# Design review: an antibody Fv against a Bradymonadales Rieske (2Fe-2S) protein

Target sequence: MATREELLAQGFEEVCGLDEVGKVLPSRFKVGDRAVLLCMDGERVRAVDEICPHKSRSMAYGVIFDGKIICPHHQYAFDLETGRCDHRSAPVHVYEVVVEEERVWVRP

Starting Fv: VH: QVQLVQSGAEVKKPGASVKVSCKAFGYTFTSYIIHWVRQAPGQGLEWVGWIFPHFGDARYAQKFQGRVTMTRDTSISTAYMELSRLRSDDTAVYYCARFLLLPGDDDASWGQGTMVTVSS VL: DIQMTQSPSSVSASVGDRVTIACQASQYISSFLNWYQQRPGKAPQLLIYKASNLQSGVPSRFSGSGSGTDFTLTINSLQPEDFATYYCQQYKNLPLTFGGGTKLEIK

Computed backbone of the complex, before any changes:
Amino acid sequence: MATREELLAQGFEEVCGLDEVGKVLPSRFKVGDRAVLLCMDGERVRAVDEICPHKSRSMAYGVIFDGKIICPHHQYAFDLETGRCDHRSAPVHVYEVVVEEERVWVRP
Amino acid sequence: QVQLVQSGAEVKKPGASVKVSCKAFGYTFTSYIIHWVRQAPGQGLEWVGWIFPHFGDARYAQKFQGRVTMTRDTSISTAYMELSRLRSDDTAVYYCARFLLLPGDDDASWGQGTMVTVSS
Amino acid sequence: DIQMTQSPSSVSASVGDRVTIACQASQYISSFLNWYQQRPGKAPQLLIYKASNLQSGVPSRFSGSGSGTDFTLTINSLQPEDFATYYCQQYKNLPLTFGGGTKLEIK
């Protein structure tokens, strides 16, 4: 278990309460200078870039399904743990996440 | 123009099965989840489940798990819901719908409904 | 499952009245809530998404508010076409769940 001071020292930013993270659609937050999507993947919180590498489309309205976020335009599916795509697309960037005392912390 | 057109009304006996179809027009069928929602006469709305047409994978509300199967045929842009071991309390209008999550941009995002009557 | 409780179950009102419909979630749902209007014999139609955003084509006399567990739909200056049943629906968790509905009747 990491303290608040340890997380801050490691470069984490406090983002939201655990109960604010979407299970069906992502929750969008600014972390550093980036727009980050927080997604439930089972009981884990995952964090990915909002912008899909394929044609720079936003995934804020993408559906969370079976450990993936699915872009609504061309149905590119990105694995929430690895960022890897099921098509010939570059992966989406995945951020480190820590949940402590029901608070979500993300390292930009 | 977006439109969902459902199959016609069904009358069934207890213990039988019913399969309702939902044909999509005016949009890329595989791009959107199809939800199934039912409404018993004079009652509220109840989510039955959804199917992801691109993958063919479905999720069901727990009370229907084991009795409902949702499928699709992407070659004809059609989703199906099959409910088995019918009971009288399954009597309802069954709707397919495209937009229970994302904003819809027209009035045609729900099917017209299919009445299923279960009686001895 | 997240249970959605609507109140009142019915309300009688006159054209021009202001009506407020409440919806309460059994768990925190942030703003993952939609409102639907259902006219007799018709499929439901989306009015408000994400608690407070009006769907395209919905008149500005409709508004939604709330976050967390308590939400309201307000209709200002009722019109004849507003006499219908209204449902809230959460999409924070599966299964998706609806409130029991509020029937708005002409007095």

The site on this Rieske protein includes a stretch from D19 to S27 that mixes charged and aliphatic residues, a hydrophobic strand surface formed by V63, F65 and I70, and the nearby Y61 and Q75. Binder residues carry the prefix H: or L: for the heavy or light chain, and target residues have none. Numbering runs sequentially along each chain and follows no antibody scheme.

At the start, CDR-H1 and CDR-H2 cover the strands and Q75, CDR-H3 meets V24, L25 and Y61, and the light chain lies along D19 to L25. All structures and outcomes here are computed rather than measured, so real binding may differ. Each candidate is built on and compared with the reference, the best design so far.

## The G22 loop and the hydrophobic strands

With L:F32N + L:K92E, the predicted affinity for the target falls. In the reference, L:F32 rests against G22, while L:K92 grazes D19, V21, K23 and V24. The candidate has no reliable pose to inspect. Asparagine may cover the exposed glycine backbone less well than a flat ring, and glutamate may be repelled by D19, but the two effects cannot be separated.

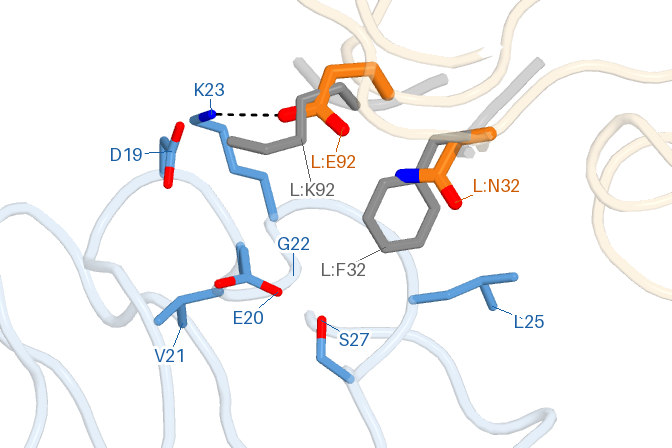
L:F32N and L:K92E near D19, G22 and K23, with old side chains in gray, new ones in orange and target residues in blue. Each close-up shows one of several predicted models, with close polar atoms joined by dashes; only those that persist from model to model count as bonds in the text.

The H:S31N + H:W50L candidate's computed affinity decreases sharply. H:S31 makes a backbone hydrogen bond with Q75 in the reference, and H:W50 spans V24 and V63. The mutated Fv cannot be placed with confidence. Leucine is plausibly too small to bridge the two valines as the indole does, though the asparagine may also contribute.

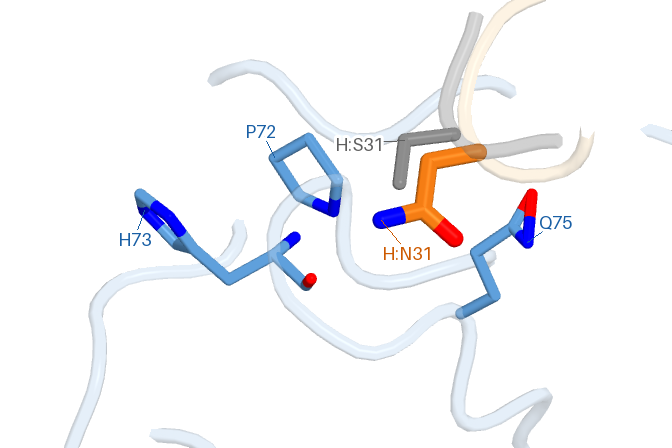
H:S31N near P72, H73 and Q75, with the candidate laid onto the reference pose.

For the binder carrying H:F52K + L:F32K, modelled association is strongly disfavored relative to the reference. Two rings are removed: H:F52, which sits on V63, F65 and I70, and L:F32, which covers G22. No dependable pose emerges. A flexible, charged lysine is probably a poor substitute on either surface, since burying its charge is costly.

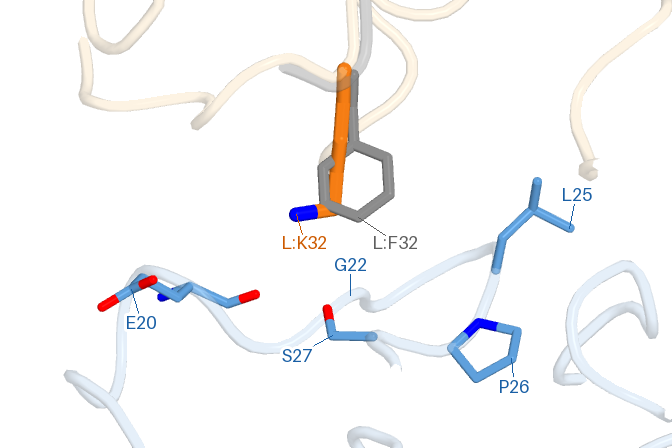
L:F32K near E20, G22 and L25, with the candidate superposed on the reference pose.

## Around Y61 and Q75

With H:S31D in place, predicted binding is much stronger than for the reference. This CDR-H1 residue keeps its backbone hydrogen bond with Q75 and now also lies against H74. Across the interface, L:F32 gains a contact with L25. Aspartate may suit the histidine-rich surroundings, although no salt bridge appears. As the only change, H:S31D accounts for the gain, and it is carried forward.

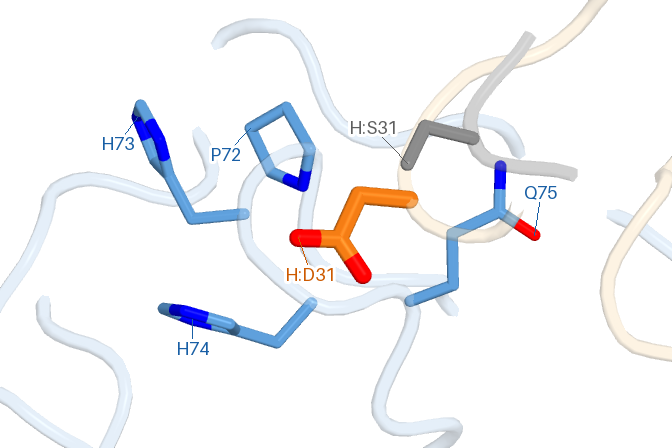
H:S31D beside P72, H73, H74 and Q75.

With H:P53L + H:L102V, the expected affinity rises. In CDR-H2, H:P53 only brushes Q75, and its replacement has no consistent target contact. In CDR-H3, H:V102 meets P72 and H73 where the leucine met Y61, and the neighboring H:L101 loses L25. The shorter, branched valine may seat its loop better, or removing proline may relax CDR-H2, but the contacts do not settle which. Both mutations enter the reference.

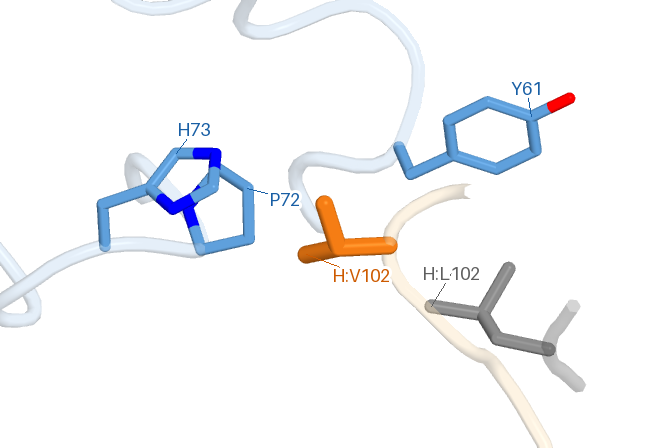
H:L102V near Y61, P72 and H73, with the previous binder laid onto the new pose.

The H:H54V + H:F55K candidate's predicted affinity is roughly maintained. Valine lies against Q75 as histidine did, while H:K55 trades the ring's contact with I70 for a salt bridge with D86. H:T30 and H:Y32 gain backbone hydrogen bonds with Q75 and H:L101 regains L25, but H:I33 leaves V63. The gains and losses seem to cancel, and the reference is unchanged.

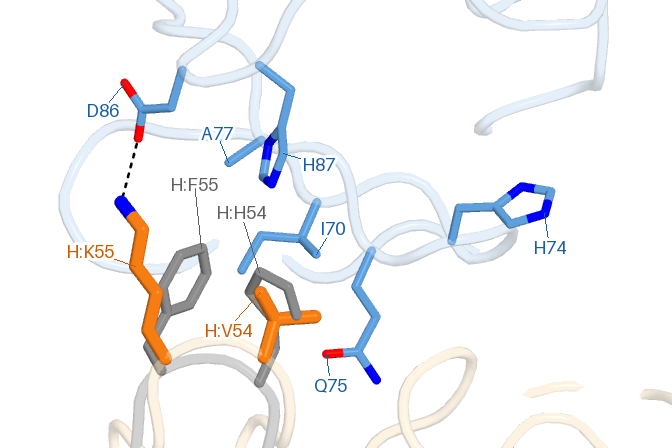
H:H54V and H:F55K near I70, Q75 and D86.

For the binder carrying H:H54D + H:D57S, computed association is heavily disfavored. H:D54 still touches Q75 and adds a backbone hydrogen bond with it, and H:S57 stays against F65. CDR-H1 even gains contacts with H73 and Q75, so the contacts do not explain the loss. One possibility is the cost of partly burying a carboxylate at H:54.

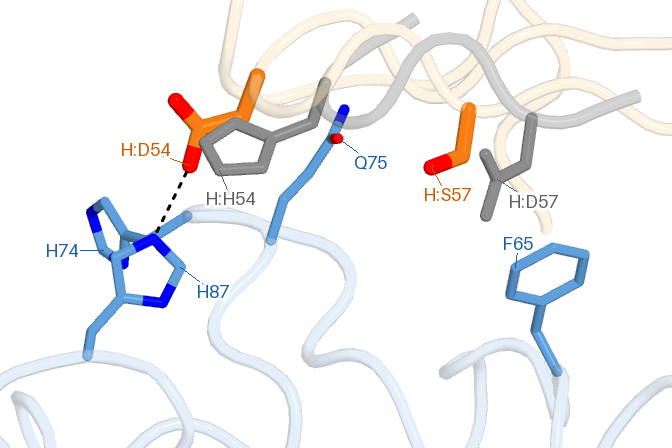
H:H54D and H:D57S with F65, H74, Q75 and H87.

## The strand surface and the D19 to L25 stretch

With H:F52G + L:S30R in place, modelled binding is far weaker than for the reference. Glycine removes the ring that covers F65 and I70, while arginine replaces a CDR-L1 serine that just reaches E20. The resulting pose is uncertain. Any attraction between arginine and E20 is presumably outweighed by lost hydrophobic contact and a looser CDR-H2, though the arginine could itself be harmful.

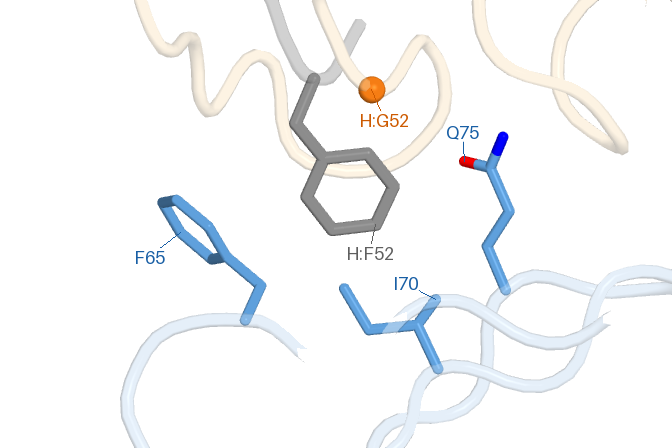
H:F52G beside F65, I70 and Q75.

With L:Y28F + L:L96D, the predicted affinity falls steeply. In the reference, L:Y28 lies along D19 and E20 and hydrogen bonds to E20, whereas L:L96 in CDR-L3 has no stable target contact. The candidate yields no trustworthy pose. Phenylalanine lacks the tyrosine's hydrogen-bonding hydroxyl, and aspartate puts a charge where the heavy and light domains usually meet, so either could be responsible.

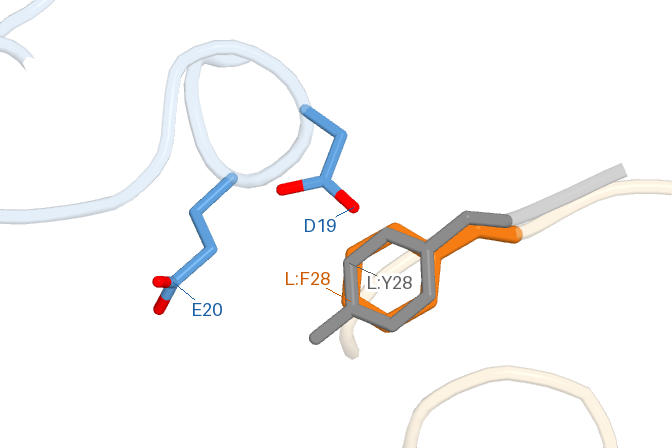
L:Y28F next to D19 and E20.

The H:D31I + L:F32P candidate's expected affinity decreases greatly. H:D31 supplies a backbone hydrogen bond with Q75 in the reference, and L:F32 covers G22 and L25. The new contacts cannot be assigned reliably. Proline removes the aromatic face and may distort CDR-L1, while isoleucine brings a nonpolar group to a polar part of the site.

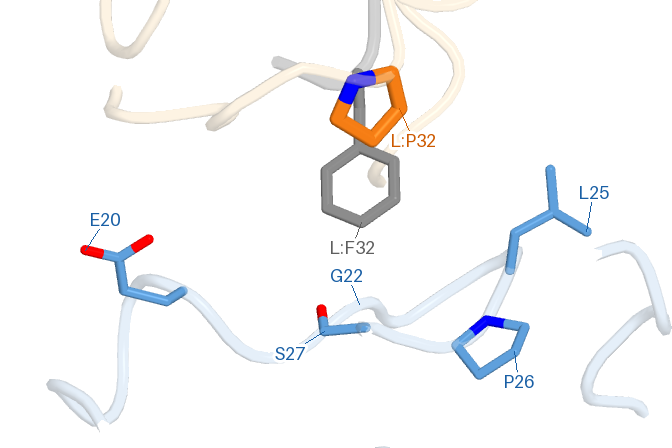
L:F32P near G22, L25 and P26, with the candidate overlaid on the reference pose.

For the binder carrying H:D31H + H:I33Y, predicted association is disfavored relative to the reference. H:H31 keeps the backbone hydrogen bond and touches H74 and Q75, and H:Y33 remains on V63. In CDR-H3, H:L101 picks up L25 and H:V102 takes over Y61 from H:P103. These contacts offer no clear cause, but the lost negative charge or the extra bulk beside V63 may matter.

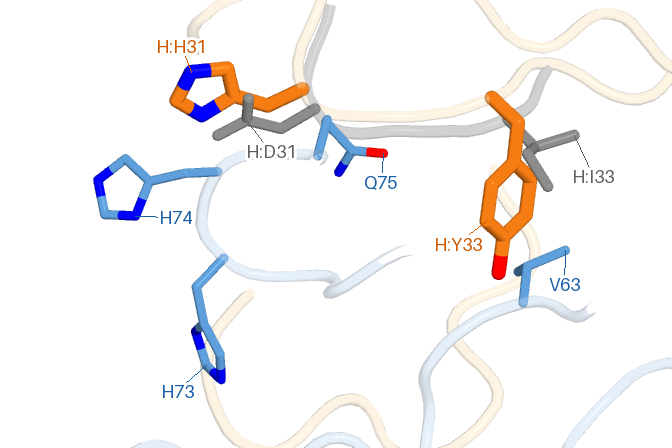
H:D31H and H:I33Y with V63, H73, H74 and Q75.

## K23, V24 and the neighboring strands

With H:D57S + L:N93D in place, computed binding is stronger than for the reference. H:S57 keeps the contact with F65. In CDR-L3, where L:N93 only skims K23 and V24, aspartate settles against K23 and forms a salt bridge with it. That charge pair is the likeliest explanation, although neither mutation is tested alone. Both are carried forward. The tolerance of serine here also suggests that H:H54D was the liability in the earlier pairing.

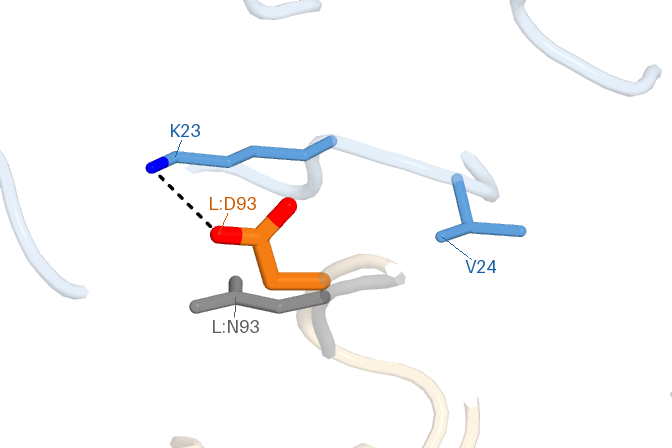
L:N93D beside K23 and V24.

With H:F52P + H:V102L, the modelled affinity falls. Proline still touches F65 and I70, and the restored leucine reaches P72 and H73 as well as Y61, the valine's partner in the current reference. H:F55 adds a contact with A77, and L:Y28 a hydrogen bond to E20. The added contacts do not account for the decline. Proline may cover the hydrophobic patch less fully than phenylalanine, or valine may suit CDR-H3 better.

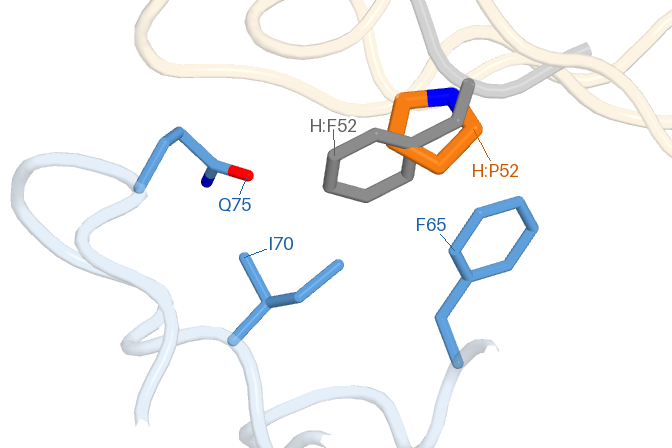
H:F52P near F65, I70 and Q75.

The L:D93E + L:L96D candidate's predicted affinity decreases sharply. L:D93 pairs with K23 in the reference, and glutamate keeps that charge on a longer side chain, but the pose is too uncertain to show whether the bridge survives. Both candidates containing L:L96D suffer large losses. This suggests that the leucine supports the binding loops, despite making no lasting contact with the target.

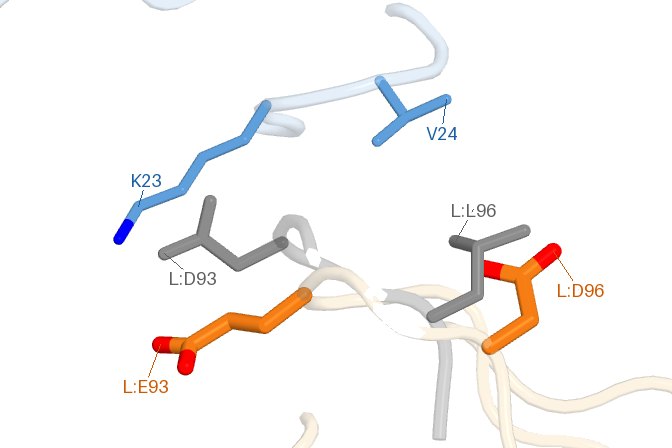
L:D93E and L:L96D with K23 and V24.

For the binder carrying H:W50V, computed association is strongly disfavored. The tryptophan at the base of CDR-H2 lies across V24 and V63, and without it the Fv finds no convincing pose. This single mutation ties the loss to H:50. Valine is hydrophobic too, so the position appears to need size and shape as well as nonpolar character.

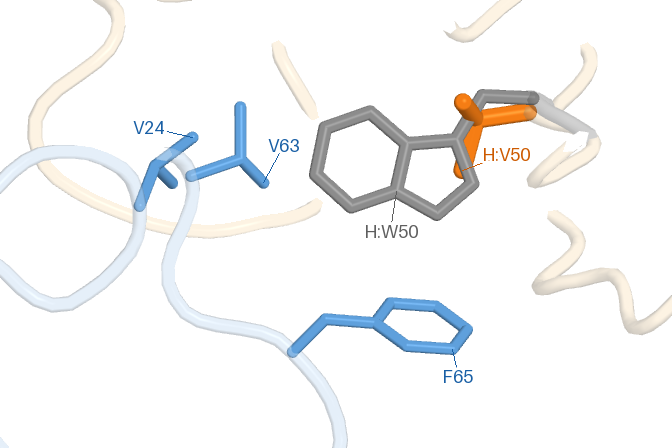
H:W50V near V24, V63 and F65, with the candidate laid onto the reference pose.

With H:W50F + L:Y28N in place, predicted binding is far weaker than for the reference. H:F50 loses V24 and scarcely reaches V63. L:N28 touches and hydrogen bonds to D19 but gives up E20. The pose shifts, and H:S57 comes away from F65. Although the light-chain mutation may share the blame, the result fits the leucine and valine variants at H:50: even a phenyl ring seems too small to replace the indole.

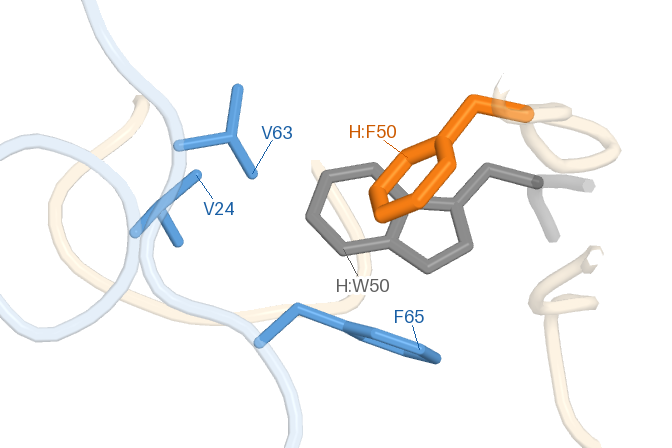
H:W50F beside V24, V63 and F65.

## The interface as a whole

The best design is the candidate made with H:D57S + L:N93D. Relative to the start it carries H:S31D + H:P53L + H:D57S + H:L102V + L:N93D. It is predicted to bind far better than the starting Fv, and its interface is modelled with confidence.

Final Fv: VH: QVQLVQSGAEVKKPGASVKVSCKAFGYTFTDYIIHWVRQAPGQGLEWVGWIFLHFGSARYAQKFQGRVTMTRDTSISTAYMELSRLRSDDTAVYYCARFLLVPGDDDASWGQGTMVTVSS VL: DIQMTQSPSSVSASVGDRVTIACQASQYISSFLNWYQQRPGKAPQLLIYKASNLQSGVPSRFSGSGSGTDFTLTINSLQPEDFATYYCQQYKDLPLTFGGGTKLEIK

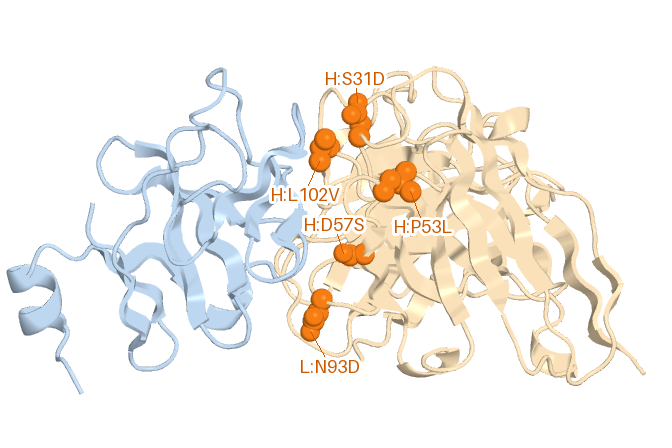
The final complex, with the target in pale blue, the binder in pale orange and the side chains that differ from the start as orange spheres.

The predictions favor an aromatic center, with tryptophan at H:50 across V24 and V63 and phenylalanine at H:52 on F65 and I70. The best design also retains H:I33 on V63, L:Y28 along D19 and E20, and L:F32 over G22 and L25. Among these positions, only H:50 is tested by a single mutation.

Around that center, they favor aspartate at H:31, near H74 and Q75. Paired mutations also support aspartate at L:93 opposite K23, taken with serine at H:57, and valine at H:102 near Y61, taken with leucine at H:53. There is some freedom at H:54 and H:55, where valine and lysine together are about neutral.

The predictions argue against smaller side chains at H:50 and, less directly, against removing the rings at H:52 or L:32, replacing L:Y28, or placing aspartate at H:54 or L:96. Charge appears useful at particular polar sites on this target, while its hydrophobic surface is best met by large aromatic side chains.